# Substitutions in a minibinder against a helix-turn-helix motif

The target is a helix-turn-helix motif.

Target sequence: MTRVPTHPGKFIANDVLQEYGLTQQELADMLKVSRLTINELAQGKRSVTPGMALRLEKLTGQSAEFWMRLQNMYDLAVTRMDMIEALQEIEPLDGTDGRNLTEDSAK

Starting binder sequence: HPKVERIEGLLQQVRDIVEEIQDRLPPDLVEWLYELLEENSENMKRAAAEGDEAALQRVIVIMKIILVLVQALRRMVNQ

This is the structural model for those sequences.
């Protein structure tokens, strides 16, 4: 089934390329990276790295922290969904306060 | 101003999705999403006050990326 979660690189490429009418080569030139790097980012084969995040900050004005957190948050969301059963096998430490982890299935 | 109207629409669309799904997301993620909305609303207001068309365009692109993100989050929590 191909409903793959959207990799941050894919929507960065889709929105930046489409909104500004750029080719992958032109975006690569602006970000000072290889076209291969942009192509892999656009295909979702390459994560947003700190170096790329800093380049995107310069280009877009949005902080590198935004790009890194976007990548991390997306990775965690996907991984959490993939690991639902595995995480159910881990018991909280004694005295753990807050949420009952067994209630996640209700949401 | 057309770009401001576009950004306000994007802010509202993202806000609507966050409100719909926030109870199914980790609280620190929800807080971060609301911080993004506030930051980009402030960036829009500053850019509009300065007549900075390029800055307004950059906010549009950022908000479209955030919209795609929250739409993806909605799909995941609804599975």

All structures and all changes in binding described here were computed, and none was checked by experiment.

## 1. P27D/Q57R

P27D/Q57R ranked level with the starting design, which remained the baseline. Binder position 27, in helix 2, had no persistent target contact as proline or aspartate. In helix 3, Arg57 still lay against target Tyr20 but lacked the hydrogen bond that Gln57 had made to target Glu19. Adding a positive charge near this glutamate brought no net gain in this pairing.

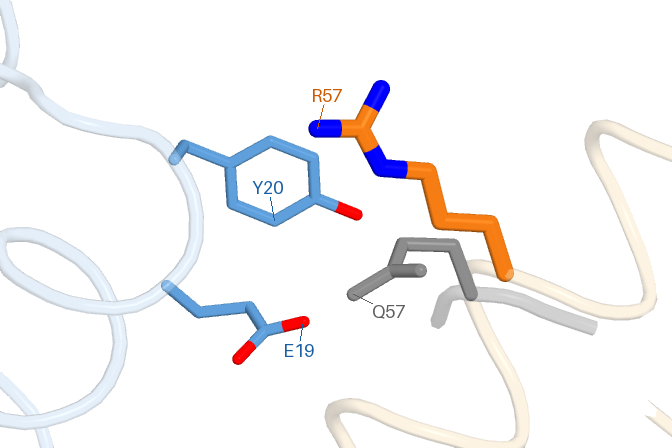
Q57R beside target Glu19 and Tyr20, with the old side chain in gray, the new one in orange and target residues in blue. These views use one predicted model apiece and draw its polar contacts as dashes; the discussion ignores those that don't recur across predictions.

## 2. R24V/D28Y

R24V/D28Y was predicted to impair binding and was dropped. Binder Arg24, in a loop, had made no lasting contact, and Asp28, in helix 2, had only grazed target Arg69. The new design could not be placed reliably on the target. Losing a negative charge near Arg69 may have mattered, but such sparse contacts do not explain the result.

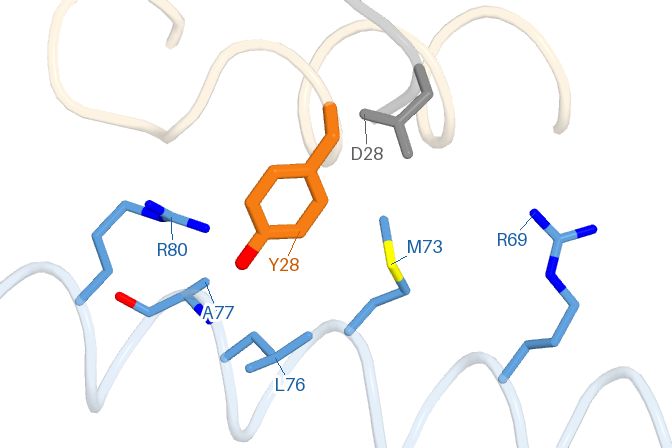
D28Y with target Arg69, Met73, Leu76, Ala77 and Arg80.

## 3. I60L/I65Q

I60L/I65Q ranked far lower than the baseline and gave no dependable model of the complex. In binder helix 3, Ile60 had only brushed target Glu19, whereas Ile65 had nestled among target Phe11, Ile12, Asp15 and Trp67. A polar amide in that largely hydrophobic site is the likelier cause, although the substitutions were not separated.

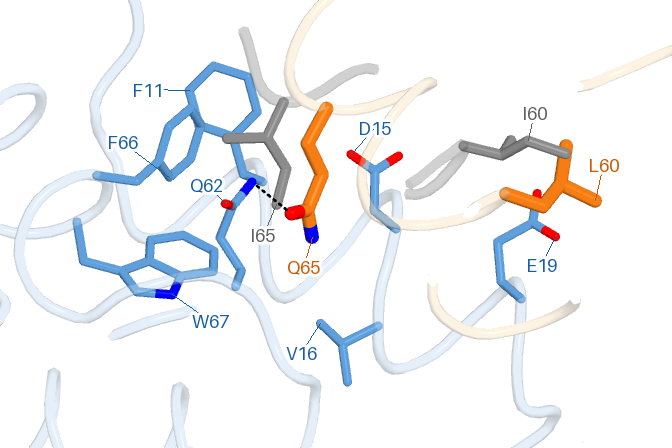
I60L/I65Q with target Phe11, Asp15, Val16, Glu19, Phe66 and Trp67.

## 4. I62E/L69T

The predicted effect of I62E/L69T was negative, and the binding arrangement became uncertain. In helix 3, binder Ile62 had rested against target Gln62, Phe66 and Trp67, and binder Leu69 against target Leu70 and Met73. Glutamate would be costly to bury beside aromatic rings, and threonine offers less nonpolar surface than leucine. Either could account for the loss.

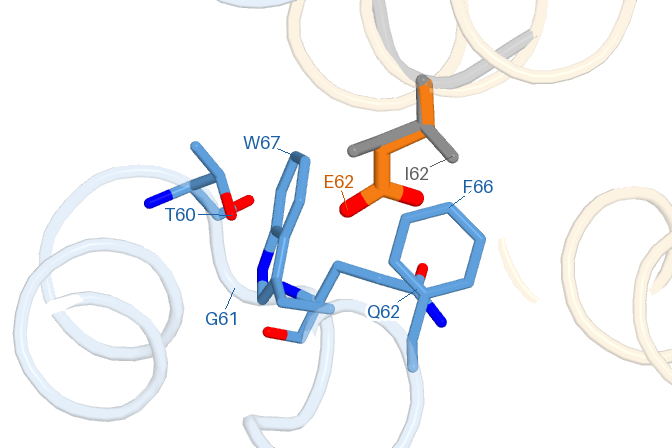
I62E laid onto the earlier design's pose, near target Gln62, Phe66 and Trp67.

## 5. L29H/V68S

L29H/V68S was predicted to improve binding greatly and became the baseline. In binder helix 2, His29 contacted target Met73 as leucine had, and Leu33 now reached that methionine too. In helix 3, Ser68 preserved valine's contact with target Phe11 and added a hydrogen bond to target Asp15. Binder Lys64 also gained a hydrogen bond to target Gln18.

A small hydroxyl-bearing side chain plausibly suits the boundary between an aromatic ring and a carboxylate. This design alone could not divide the credit between the substitutions.

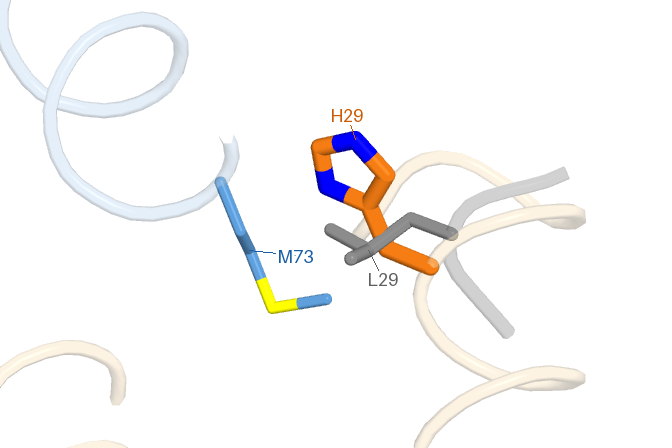
L29H beside target Met73.

## 6. R6K

R6K left predicted binding essentially unchanged and was not retained. Arg6, in binder helix 1, had formed a salt bridge with target Glu19, which the shorter lysine scarcely reached. The bridge therefore seemed dispensable, perhaps because exposed charge pairs compete with water.

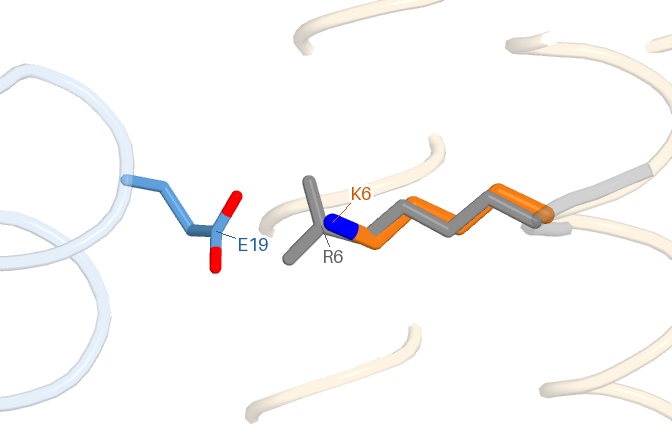
R6K beside target Glu19.

## 7. Q57R/S68R

Q57R/S68R was inferior to the baseline by the score. Binder Arg57 stayed against target Tyr20 and added a hydrogen bond to the backbone of target Glu19. Binder Arg68 still touched target Phe11 and replaced serine's hydrogen bond to target Asp15 with a salt bridge.

Elsewhere, binder Lys64 lost its contacts with target Asp15 and Gln18, and binder Leu33 left target Met73. The bulky Arg68 may have crowded its neighbors, though it was not tested alone. A new salt bridge did not ensure a better design.

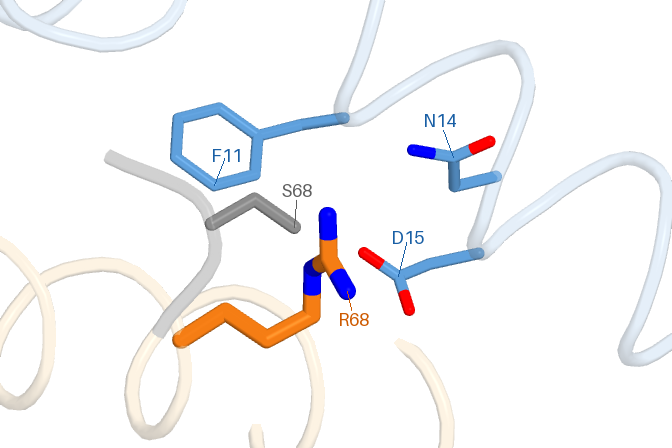
S68R with target Phe11, Asn14 and Asp15.

## 8. A72S/L73H

A72S/L73H had a neutral predicted effect, so the baseline stood. In binder helix 3, Ala72 had sat against target Phe11, while serine only skimmed Phe11 and Thr6. Binder position 73 was marginal to target Met73 as either leucine or histidine. Binder Asp28 and His29 gained polar contacts with target Arg69, but binder Trp32 and Leu33 lost Met73, and these changes may have offset each other.

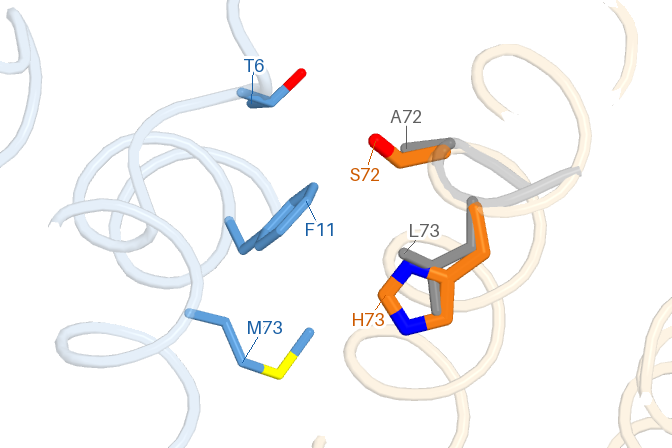
A72S/L73H with target Thr6, Phe11 and Met73, the old binder laid onto the new pose.

## 9. I65N/A72F

I65N/A72F was predicted to impair binding severely, leaving no trustworthy placement on the target. Binder Ile65 had contacted target Ile12, Asp15 and Trp67, and binder Ala72 had adjoined target Phe11. As in design 3, a large loss accompanied an amide at position 65, suggesting that this site needs a hydrophobic residue. The much larger Phe72 may also have contributed.

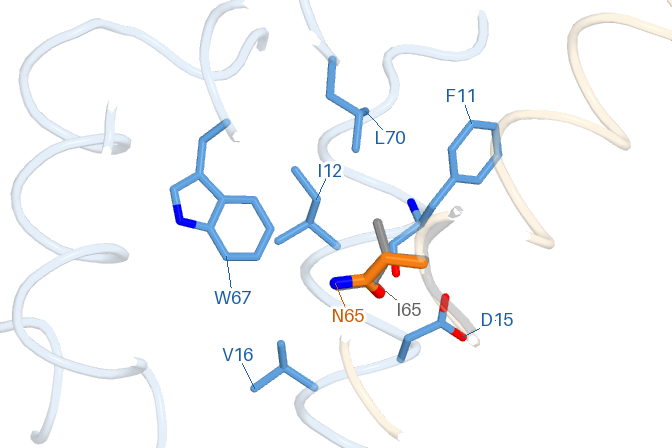
I65N laid onto the earlier design's pose, among target Phe11, Ile12, Asp15, Val16, Trp67 and Leu70.

## 10. L36K

L36K ranked higher and was carried forward as the new baseline. Position 36, in binder helix 2, touched target Phe66 both before and after. Elsewhere, binder Ala72 gained contact with target Tyr74, and binder Lys64 lost its packing with target Asp15.

Lysine can lay its hydrocarbon stem against a ring while leaving its charge in water, which may suit this position better than leucine does. The contacts alone did not establish the reason.

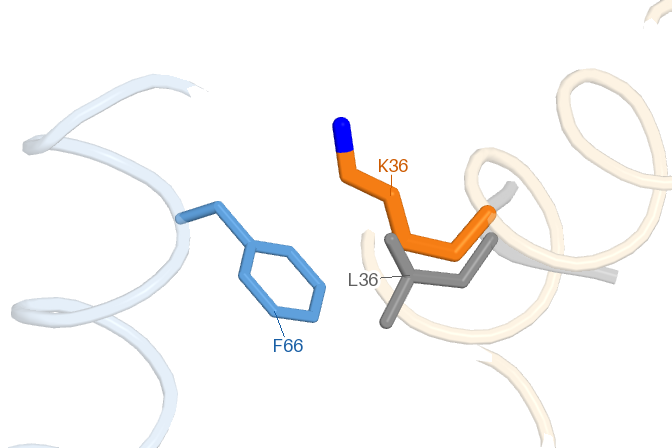
L36K beside target Phe66.

## 11. H29L

The predicted effect of H29L, a return to the starting residue, was strongly negative. Binder Leu29 still met target Met73, but binder Trp32 lost target Leu70 and Met73, and binder Leu33 also lost Met73. New contacts from helix 3, including Ile65 with target Phe66, did not compensate.

This single substitution showed that His29 mattered to the prediction and probably supplied at least part of the gain in design 5. Its ring may help seat helix 2 on the target.

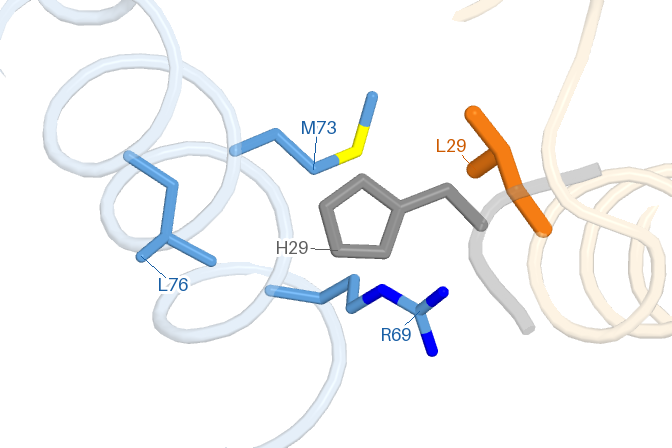
H29L with target Arg69, Met73 and Leu76.

## 12. H29Y

H29Y ranked lower than the baseline, though by less than H29L had. Binder Tyr29 stayed against target Met73 and added a hydrogen bond to its backbone, while the neighboring helix 2 contacts survived. A ring may serve this position better than a branched chain, with the compact imidazole fitting best. The contacts themselves did not explain why tyrosine fell short, and His29 was kept.

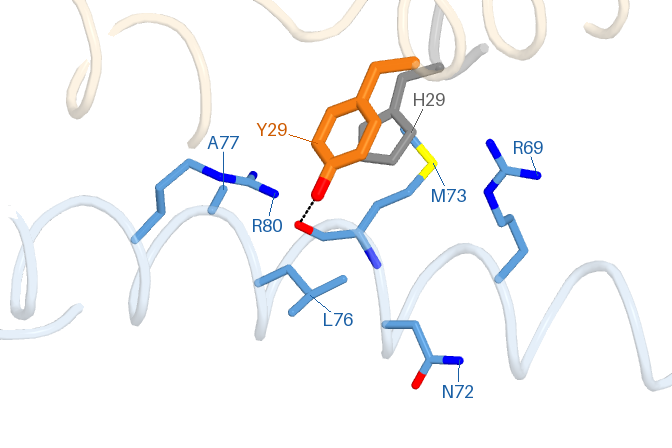
H29Y with target Arg69, Asn72, Met73, Leu76, Ala77 and Arg80.

## 13. R6K

On the baseline containing Lys36, R6K made no appreciable difference to the ranking and was not adopted. Binder Lys6 had no stable contact in place of arginine's salt bridge to target Glu19, and binder Lys64 lost its hydrogen bond to target Gln18. As in design 6, neither interaction appeared essential.

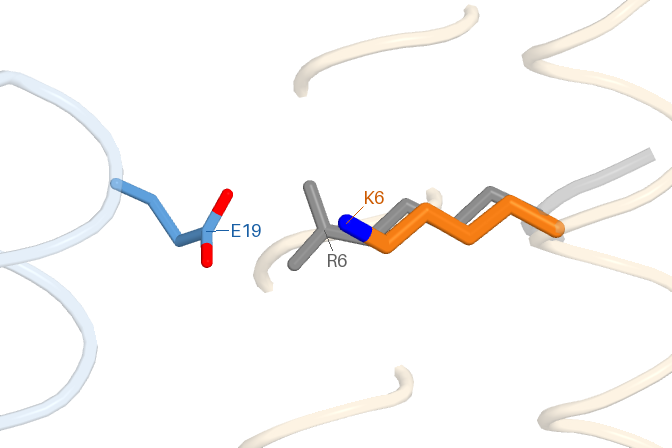
R6K near target Glu19.

## 14. W32K/K36R

W32K/K36R was far inferior by the score, and its position on the target could not be modelled with confidence. In binder helix 2, Trp32 had spanned target Phe66, Arg69, Leu70 and Met73, while Lys36 had touched Phe66. Lysine cannot match the broad face of an indole and would bring positive charge close to Arg69. W32K is thus the likelier cause, although the milder K36R was not tested alone.

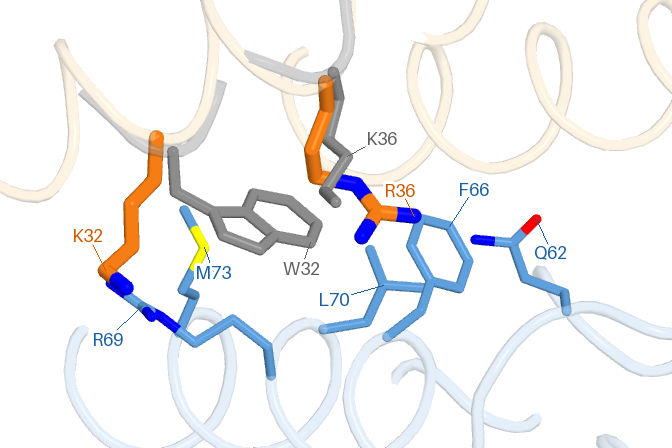
W32K/K36R laid onto the earlier design's pose, with target Gln62, Phe66, Arg69, Leu70 and Met73.

## 15. D28S/Q57R

D28S/Q57R was predicted neither to improve nor to impair binding, and the baseline held. Binder Ser28 kept a backbone hydrogen bond to target Arg69 but lost aspartate's salt bridge. Binder Arg57 reproduced glutamine's contacts with target Tyr20 and the Glu19 backbone. The charge at position 28 seemed expendable, unless Arg57 masked its loss.

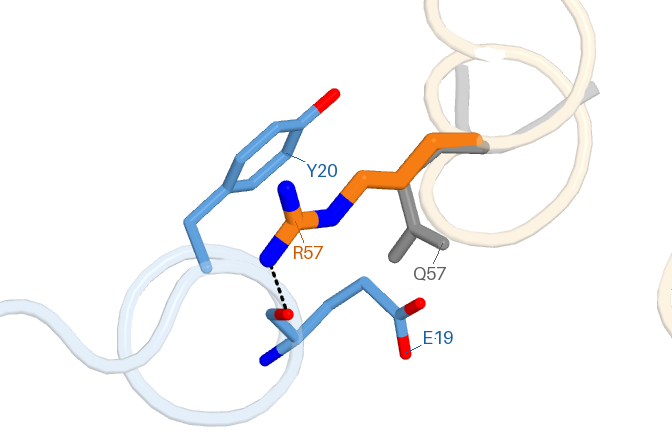
Q57R with target Glu19 and Tyr20.

## 16. H29L/A72W

H29L/A72W ranked far below the baseline. The binder shifted on the target, and its Trp72 reached target Pro5 and Ala77, where alanine had touched Tyr74. Binder Leu29 remained on target Met73, but as in design 11, binder Trp32 lost target Leu70 and binder Leu33 lost Met73. Because H29L alone had caused a large drop, the result showed only that tryptophan did not rescue it.

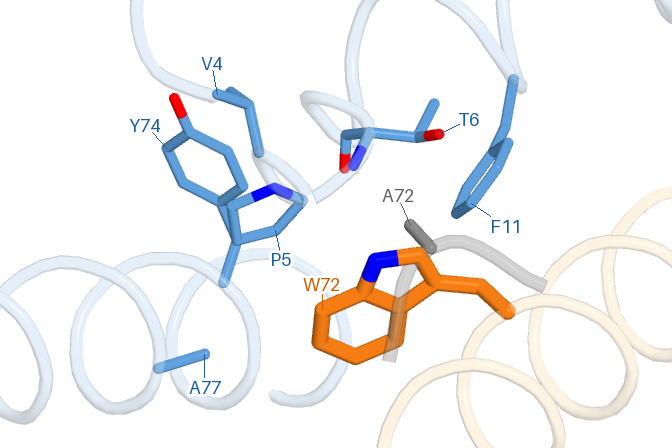
A72W with target Val4, Pro5, Thr6, Phe11, Tyr74 and Ala77.

## 17. Q57R/A72S

Q57R/A72S was predicted to improve binding and became the baseline. Binder Arg57 kept the contacts with target Tyr20 and the Glu19 backbone and added a salt bridge to Glu19. Binder Ser72 left target Tyr74 and hydrogen-bonded to both the backbone and side chain of target Thr6, in a loop. The binder shifted, gaining contacts from Arg58 to target Tyr20 and Thr60, while its Trp32 and Leu33 lost target Met73.

Both substitutions had appeared in other pairings without benefit. Together they may have secured helix 3 at well-separated points, but neither could be credited alone.

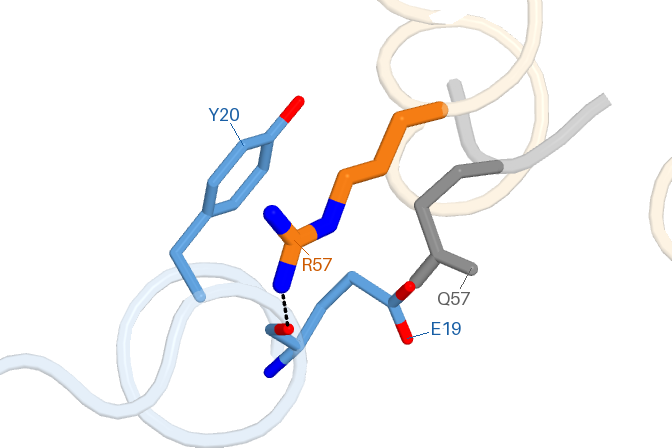
Q57R near target Glu19 and Tyr20.

## The resulting binder

Design 17 was the best overall, carrying L29H/L36K/Q57R/V68S/A72S. It ranked far higher than the starting design, and its interface was predicted with confidence.

Final binder sequence: HPKVERIEGLLQQVRDIVEEIQDRLPPDHVEWLYEKLEENSENMKRAAAEGDEAALRRVIVIMKIILSLVQSLRRMVNQ

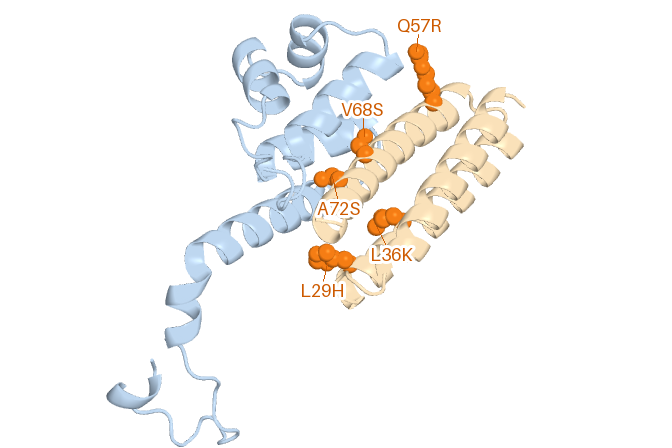
The whole final complex, with the target in pale blue, the binder in pale orange and side chains that differ from the start as orange spheres.

## What the target wants from a binder

The predictions favor a hydrophobic center supplied by binder helices 2 and 3. Binder Ile65 sat among target Phe11, Ile12, Phe66 and Trp67, flanked by binder Ile62 against Trp67 and binder Leu69 against Phe11 and Leu70. Binder Trp32 covered target Phe66, Arg69 and Leu70. Polar or charged replacements at these positions are best avoided, since every design containing one ranked lower, though each involved paired substitutions.

Around that center, the predictions favor polar side chains. The clearest evidence supports binder His29 beside target Met73, where leucine and tyrosine were inferior, and binder Lys36 beside target Phe66. With less certainty, they favor small hydroxyl-bearing residues at binder positions 68 and 72, facing target Asp15 and Thr6, and binder Arg57, together with Ser72, reaching target Glu19. Designs with bulky residues at 68 or 72 ranked lower, though other substitutions were also present.

The salt bridges from binder Arg6 and Asp28 appeared optional, and an added polar bond did not guarantee a predicted gain. The predictions favor preserving the hydrophobic center and His29, then matching the size and polarity of the surrounding side chains to their target neighbors.